# Side-chain edits in a minibinder against MraZ

A binder at this site on the transcriptional regulator MraZ, from an unclassified Verrucomicrobiota bacterium, faces a mixed surface. Leucine, phenylalanine and methionine side chains lie among charged and polar ones, and covering the former risks stripping water from the latter without offering them new partners. All structures and effects described here were computed, by modelling each complex and assessing its interface, and none was measured.

Target sequence, possibly a single domain: MATRSPNILHGEHRHTLDEKNRLIVPLSLRAKEARELIVVRHPNAYLSVFTPEQFDKLYQSLVEKNKEAKERRSFVFMMNHVARTVPIDTQGRMSLAQAEVEHVGPGREVVFTRGSELSLFEIWNVSRHSAATQNEHDRFRVTLETEGV

Starting 92-residue minibinder: SELLTDEEQYKEVKKNMVKIIKNNPEFGFFFPGVIDFAEVEDVDLEEVEEMLERFREFLEERIRRRGPSLSLRNQLENVEEELEKVRRRRRR

Predicted starting complex, target first:
């Protein structure tokens, strides 16, 4: 078998923040030896999670393509505002800051999803994830009916 | 830091972000949502529309190449909504 389909996002990655705002990061979503991750508050009210290597690669691309210092300063400023380096403890947990908990939204239940090509994974509020999934399901069903599939 | 308390600096950062994303659409993944871009003061609405079009094209190409994801489709939907708002405002 040359390839397998990528993992489809499932509700089995459903987790609950503990009383200290900690989440266990599944090994399926990170390198076993990972010591820290970069958590970014995404404007669509989820958290995008990157490895330090992914983040460095993106920053180097920014520097290469944007020679003016003010643009680089704006990126750094924004990242200092919305991003944080978060250690992973020996039990594979990461602690969310209060700002990150508030960003995800009400309740303590979250869903981990695979990230885009650029991010490692995403953390969504359960209700918001469910709503977004339903919208995609409705689009898929309409497409199948239109295409005769 | 001090930009948390300085609304003018934050607005300047948002204007620079329009330029960054227009030239490097992948950076739309990192930055606050396109909803904020439609509200950025002192940015030409034509420039905002161009930035949104390039980010949309990037998202569509990424979906075609790698397949859809929840975040990619969510971002595409938001970009299309912001494009409609900007285009409506420009037609007035």
């Amino acid at each position: 078998m040359a390839t397998r389909s990528p993992n489809i996002l499932h509700g089995e990655h459903r987790h609950t923040l503990d009383e200290k705002n900690r989440l266990i990061v599944p090994l399926s979503l990170r390198a076993k030896e990972a010591r820290e991750l970069i958590v970014v508050r995404h404007p669509n009210a989820y958290l995008s999670v990157f490895t330090p290597e992914q983040f460095d690669k993106l920053y180097q691309s920014l520097v290469e393509k944007n020679k003016e210092a003010k643009e680089r300063r704006s990126f750094v400023f924004m990242m200092n505002h919305v991003a944080r380096t978060v250690p992973i403890d020996t039990q594979g947990r990461m602690s969310l800051a209060q700002a990150e908990v508030e960003h995800v939204g009400p309740g303590r239940e979250v869903v981990f999803t695979r990230g885009s090509e650029l991010s490692l994974f995403e953390i969504w509020n359960v209700s918001r994830h469910s709503a977004a999934t339903q919208n995609e399901h409705d689009r898929f069903r309409v497409t199948l009916e239109t295409e005769g599939v | 830091s001090e930009l948390l308390t300085d609304e003018e600096q934050y607005k300047e950062v948002k204007k620079n972000m329009v330029k960054i994303i227009k030239n490097n659409p992948e950076f739309g993944f990192f930055f606050p949502g396109v909803i904020d871009f439609a509200e950025v003061e002192d940015v030409d609405l034509e420039e905002v529309e161009e930035m949104l079009e390039r980010f949309r094209e990037f998202l569509e190409e990424r979906i075609r190449r790698r397949g859809p994801s929840l975040s990619l489709r969510n971002q595409l939907e938001n970009v299309e909504e912001e494009l409609e708002k900007v285009r409506r405002r420009r037609r007035r």

Each mutant was compared with the parent, the best design up to that point. Edits are always in the binder, and the residues they contact belong to the target.

## E26Q + Q75Y

In the binder's second helix, E26 lay against target L118, while Q75 in the fourth touched H42 and hydrogen-bonded to Y46. The mutant ranked level with the parent. Q26 added contacts with target L58 and S61, and Y75 hydrogen-bonded to H42 instead of Y46, perhaps an even exchange.

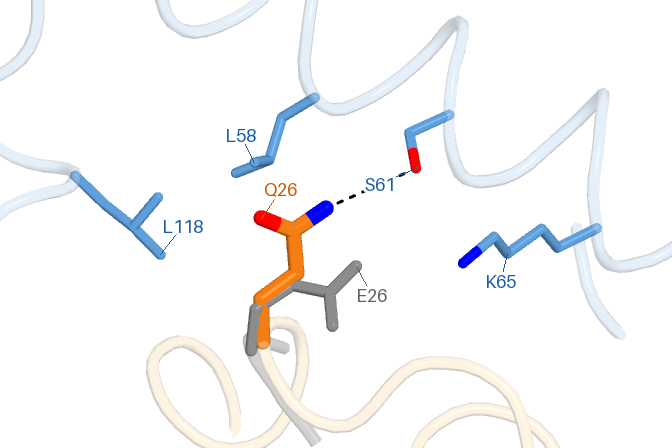
E26Q near target L58, S61, K65 and L118, with the old side chain gray, the new one orange and target residues blue. These views use one predicted model apiece and draw its polar contacts as dashes; only those that persist from model to model count as bonds in the text.

## F29L + F30N

Both phenylalanines sat in helix 2. F29 touched target L118 and bonded through its backbone to H42, while F30 nestled among V40, F50, F55, L58, F75 and M79. Predicted affinity decreased, and the mutant could not be placed reliably. A polar amide in that hydrophobic pocket is the likelier cause, although neither edit was tested alone.

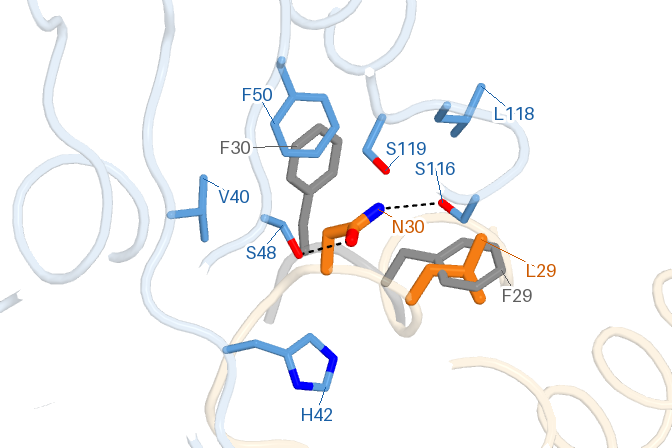
F29L and F30N with target V40, H42, F50 and L118.

## D6L + N24A

D6 in helix 1 had no consistent partner, and loop residue N24 touched target K65 and hydrogen-bonded to N66. The pair was predicted to be tolerated. L6 only grazed the target, and A24 kept the K65 contact without the hydrogen bond, which therefore seemed dispensable here.

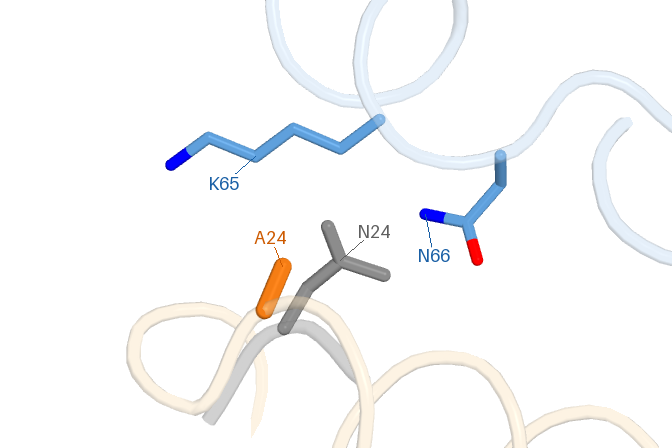
N24A beside target K65 and N66.

## L4P + E26D

L4, near the binder's amino terminus, made no lasting contact, and E26 rested on target L118. Predicted affinity was essentially unchanged. P4 also stayed clear of the target, and the shorter D26 still reached L118.

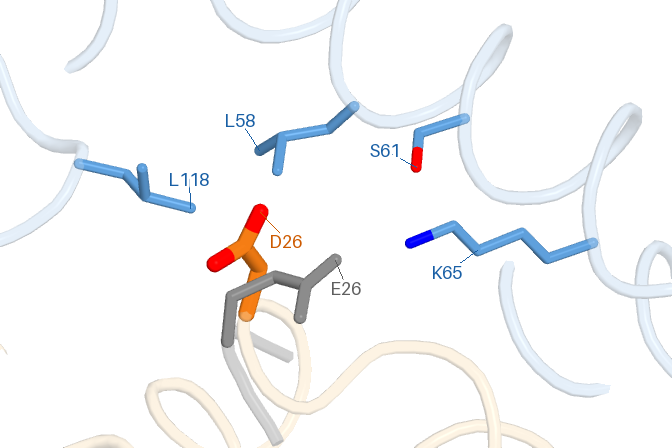
E26D with target L58, S61, K65 and L118.

## V13A + Q75D

V13 in helix 1 faced target S74, F77 and M78, and Q75 met H42 and Y46. This mutant ranked higher and became the parent. A13 kept all three neighbours, while D75 hydrogen-bonded to target H42, N44 and Y46. A compact carboxylate plausibly suits this cluster of donors, though alanine may also have let helix 1 settle, since binder Y10 and M17 gained contacts.

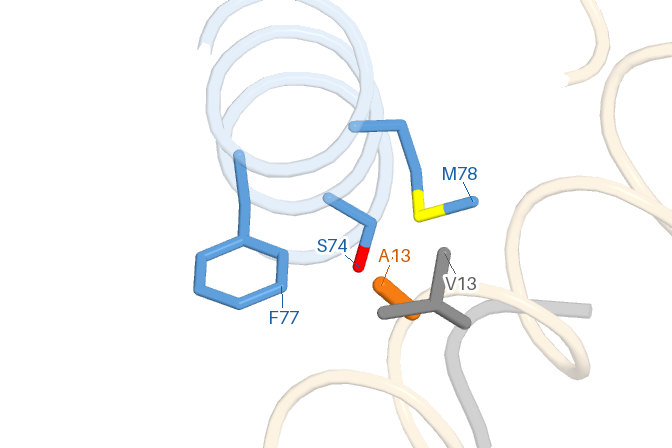
V13A facing target S74, F77 and M78.

## N16D + F29E + R62Q

N16 in helix 1 hydrogen-bonded to target S74, F29 touched L118, and R62 in helix 3 formed a salt bridge with E117. Together the edits were expected to enhance affinity, and all were carried forward. D16 retained the S74 bond and added a salt bridge to target K70, E29 bonded to S116 and the backbone at that position to H42, and Q62 held E117 by a hydrogen bond. The new charge pair is a plausible, unisolated source of the gain.

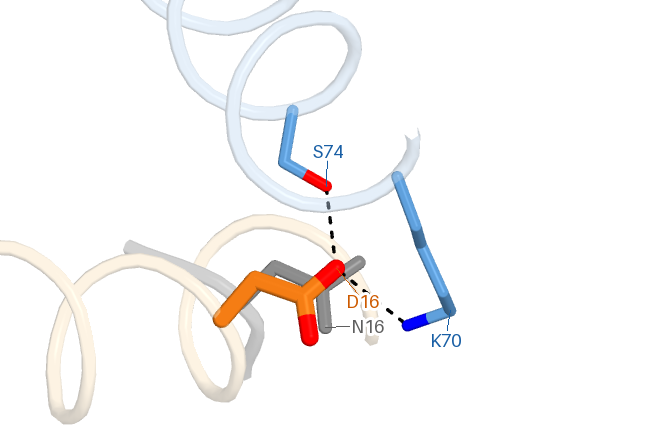
N16D beside target K70 and S74.

## Q9R + D16F + E29R

Q9 in helix 1 touched target F77, D16 bonded to K70 and S74, and E29 to H42 and S116. The combination was predicted to impair binding. R9 still touched F77, and R29 traded S116 for a salt bridge with E122, but F16 could only lean against its former partners. Losing the polar bonds at 16 may have outweighed the new bridge.

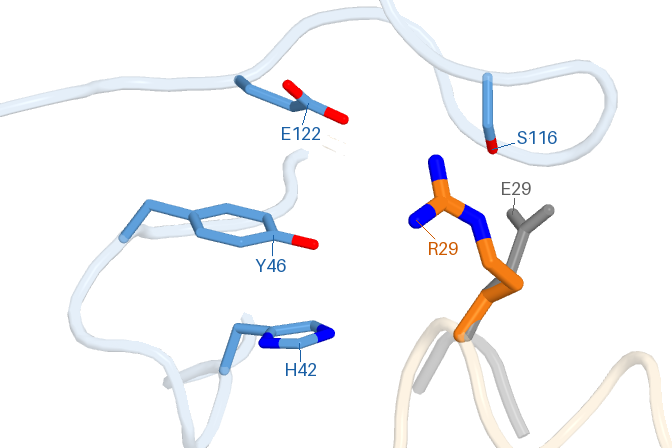
E29R among target H42, Y46, S116 and E122.

## I20A + S71Y

I20 in helix 1 lay against target E71, and binder S71 in helix 4 touched Y46 and hydrogen-bonded to E122. Predicted affinity fell sharply, and no dependable bound arrangement emerged. Alanine may have left a cavity, or tyrosine may have crowded a space sized for serine.

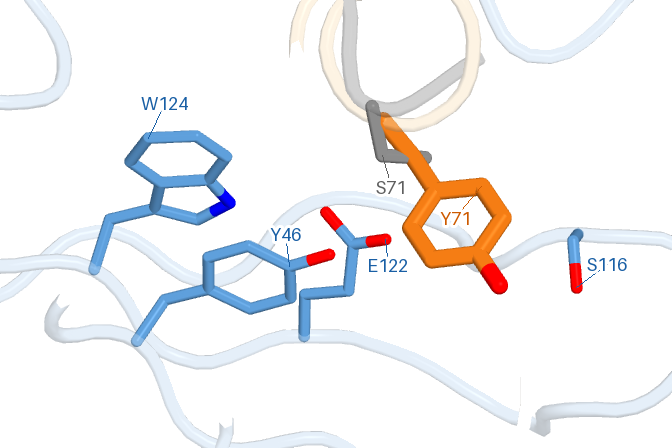
S71Y with target Y46, S116, E122 and W124.

## Y10A + L70H + S71G

Y10 in helix 1 covered target F77, M78 and H81. In helix 4, L70 met W124, H129 and A132, and S71 bonded to E122. The mutant ranked lower. H70 gained a hydrogen bond to target T133, but A10 reached only F77 and G71 lost the E122 bond, so the two truncations probably cost more than histidine supplied.

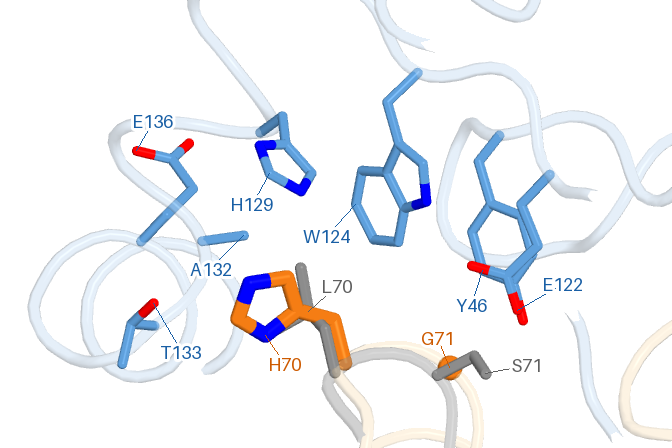
L70H and S71G near target Y46, E122, W124, H129 and T133.

## A13Y + N74M

A13 touched target S74 and M78, while N74 in helix 4 merely brushed N44 and W124. The ranking scarcely moved. Y13 added target F77, and M74 engaged both its neighbours more fully, but binder Y10 and K14 lost contacts, possibly cancelling the gains.

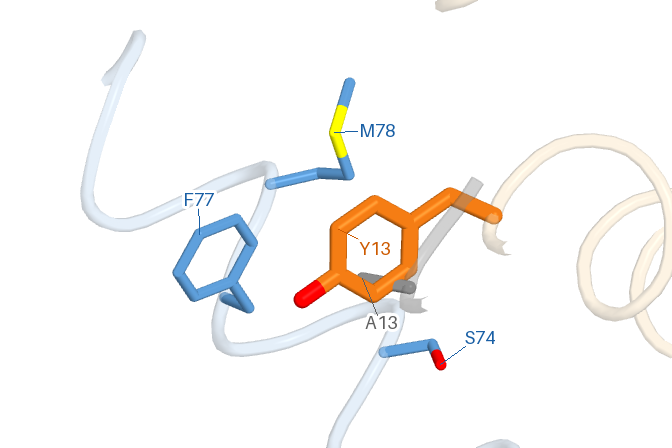
A13Y facing target S74, F77 and M78.

## A13S + K14R + L70F

A13 and its neighbour K14 both touched target M78, and L70 lay against W124, H129 and A132. These edits were predicted to be neutral. S13 added target F77, F70 added T133, and R14 lost steady contact. Positions 13 and 70 apparently accepted side chains of differing size.

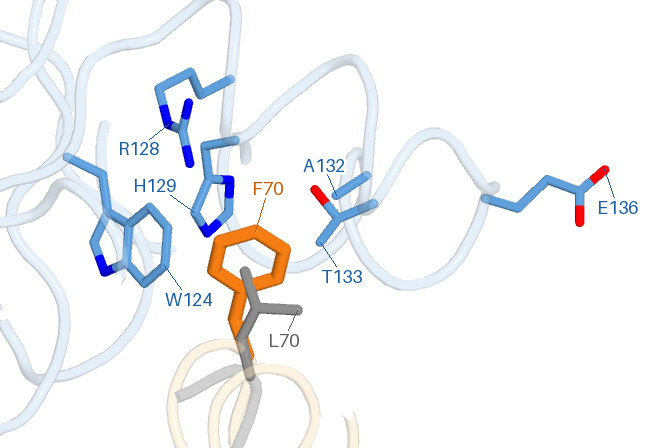
L70F against target W124, H129, A132 and T133.

## Q9D + D75V + N78Q

Q9 touched target F77, while in helix 4 D75 hydrogen-bonded to N44 and Y46, and N78 to N44. The mutant was expected to reduce affinity. D9 and Q78 kept their partners, whereas V75 made only nonpolar contact with H42, making the lost hydrogen bonds the likeliest explanation.

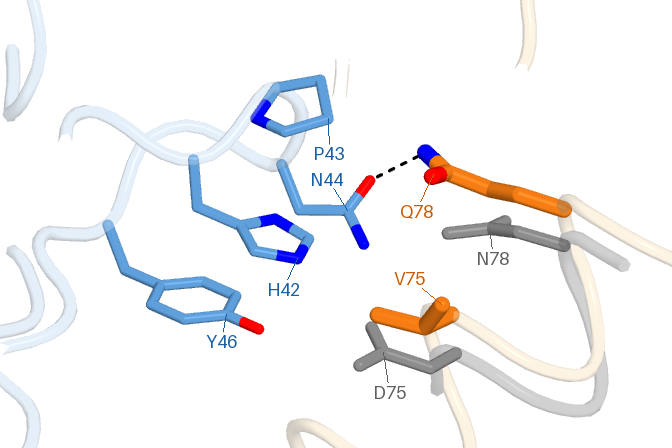
D75V and N78Q with target H42, P43, N44 and Y46.

## N24T + P32V

These loop residues flanked helix 2, with N24 meeting target K65 and N66, and P32 resting on H42 and P43. Predicted affinity increased greatly, giving a new parent. T24 kept both partners and added S61, while V32 only skimmed P43. Nearby, binder K19, N23 and E26 formed polar bonds with target E71, N66 and S61, respectively. Changing the loops may have reseated this segment, though other contacts were lost and the size of the gain is not readily explained.

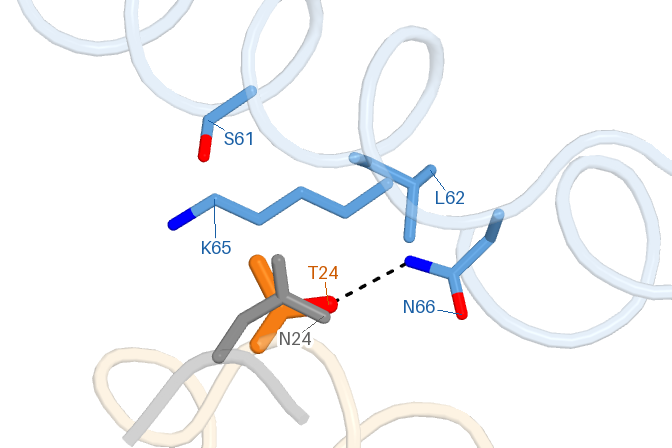
N24T among target S61, L62, K65 and N66.

## F31M + I35S + R73E

F31 in helix 2 touched target M78 and M79, loop residue I35 touched M78, and R73 in helix 4 paired with E136. The combination was predicted to be severely damaging. M31 reached only M78, S35 lost contact, and E73 set its negative charge beside E136. Reduced hydrophobic burial and charge repulsion could both have contributed.

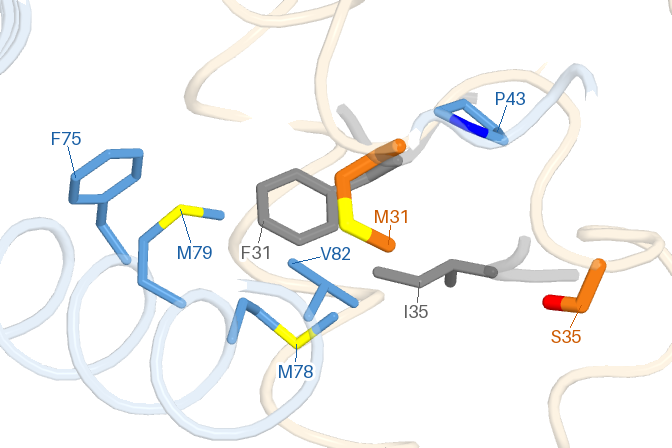
F31M and I35S near target P43, F75, M78 and M79.

## D6L + D75A

D6 made marginal contact with target F77, and D75 hydrogen-bonded to H42. The mutant ranked below the parent. L6 remained marginal, and A75 lost the bond and hardly reached N44. Because D6L had appeared in a neutral mutant, the missing carboxylate at 75 was the probable cause.

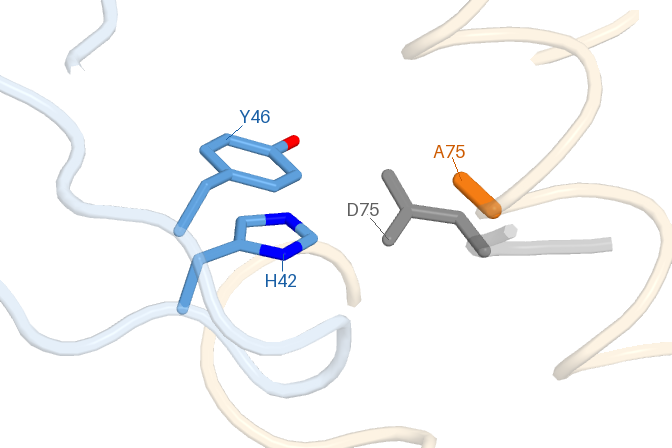
D75A beside target H42 and Y46.

## F27L + V34A + N74L

F27 in helix 2 lay among target L58, L62 and F75, loop residue V34 touched P43, and N74 touched N44. The edits were predicted to be advantageous and were retained. L27 and A34 kept the same neighbours, L74 shifted onto target W124, and binder F31 gained contact with F75. Leucine against the tryptophan ring, or a closer fit around the smaller residue 27, could account for the result.

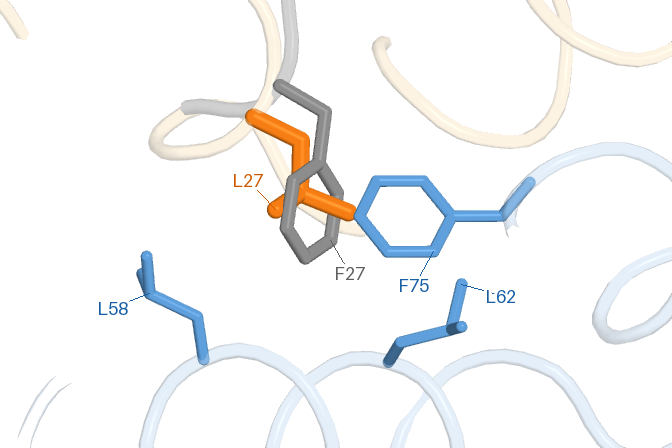
F27L among target L58, L62 and F75.

## D16E + R73K

D16 bonded to target K70 and S74, and R73 formed a salt bridge with E136. Predicted affinity stayed about the same. E16 kept the K70 bridge but lost the S74 bond and approached the acidic E71, while K73 scarcely reached E136. With both charges preserved, these particular bonds appeared to matter little.

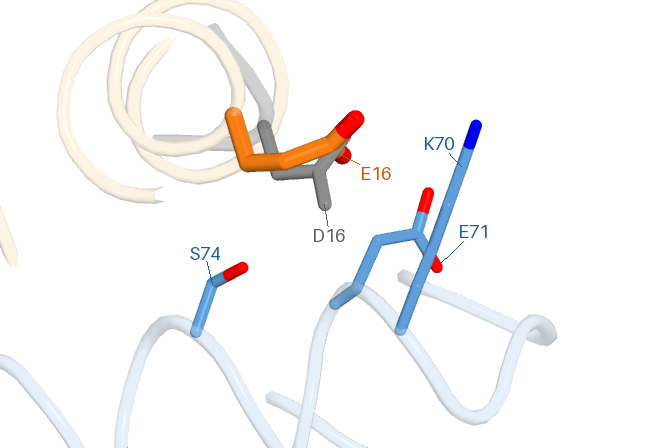
D16E near target K70, E71 and S74.

## The final design and the preferences of the site

The best design carried V13A, N16D, N24T, F27L, F29E, P32V, V34A, R62Q, N74L and Q75D. It ranked far above the start, with a confidently modelled interface.

Final sequence: SELLTDEEQYKEAKKDMVKIIKNTPELGEFFVGAIDFAEVEDVDLEEVEEMLERFREFLEEQIRRRGPSLSLRLDLENVEEELEKVRRRRRR

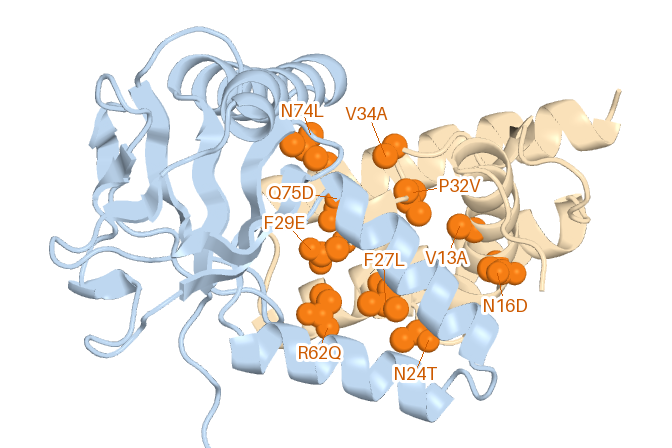
The final complex, with the target pale blue, the binder pale orange and side chains that differ from the start as orange spheres.

The predictions favor a hydrophobic centre, with binder F30 among target V40, F50, L58 and M79, L27 against L58, L62 and F75, and Y10, F31 and I35 over M78. I20 and the L70 and L74 pair extend this cover to target L62 and W124. Around it, they favor an acid at binder position 16 facing target K70, aspartate at 75 beside H42 and N44, serine at 71 bonding to E122, and a basic residue at 73 near E136. Threonine at 24 with valine at 32 accompanied the largest predicted gain, while positions 6, 13 and 26 were permissive.

Since edits always came in groups, the warnings are inferences. The predictions argue against polar or smaller residues at binder positions 30, 31 and 35, alanine at 10 or 20, glycine or tyrosine at 71, an acid at 73, phenylalanine at 16, and side chains at 75 that cannot hydrogen-bond.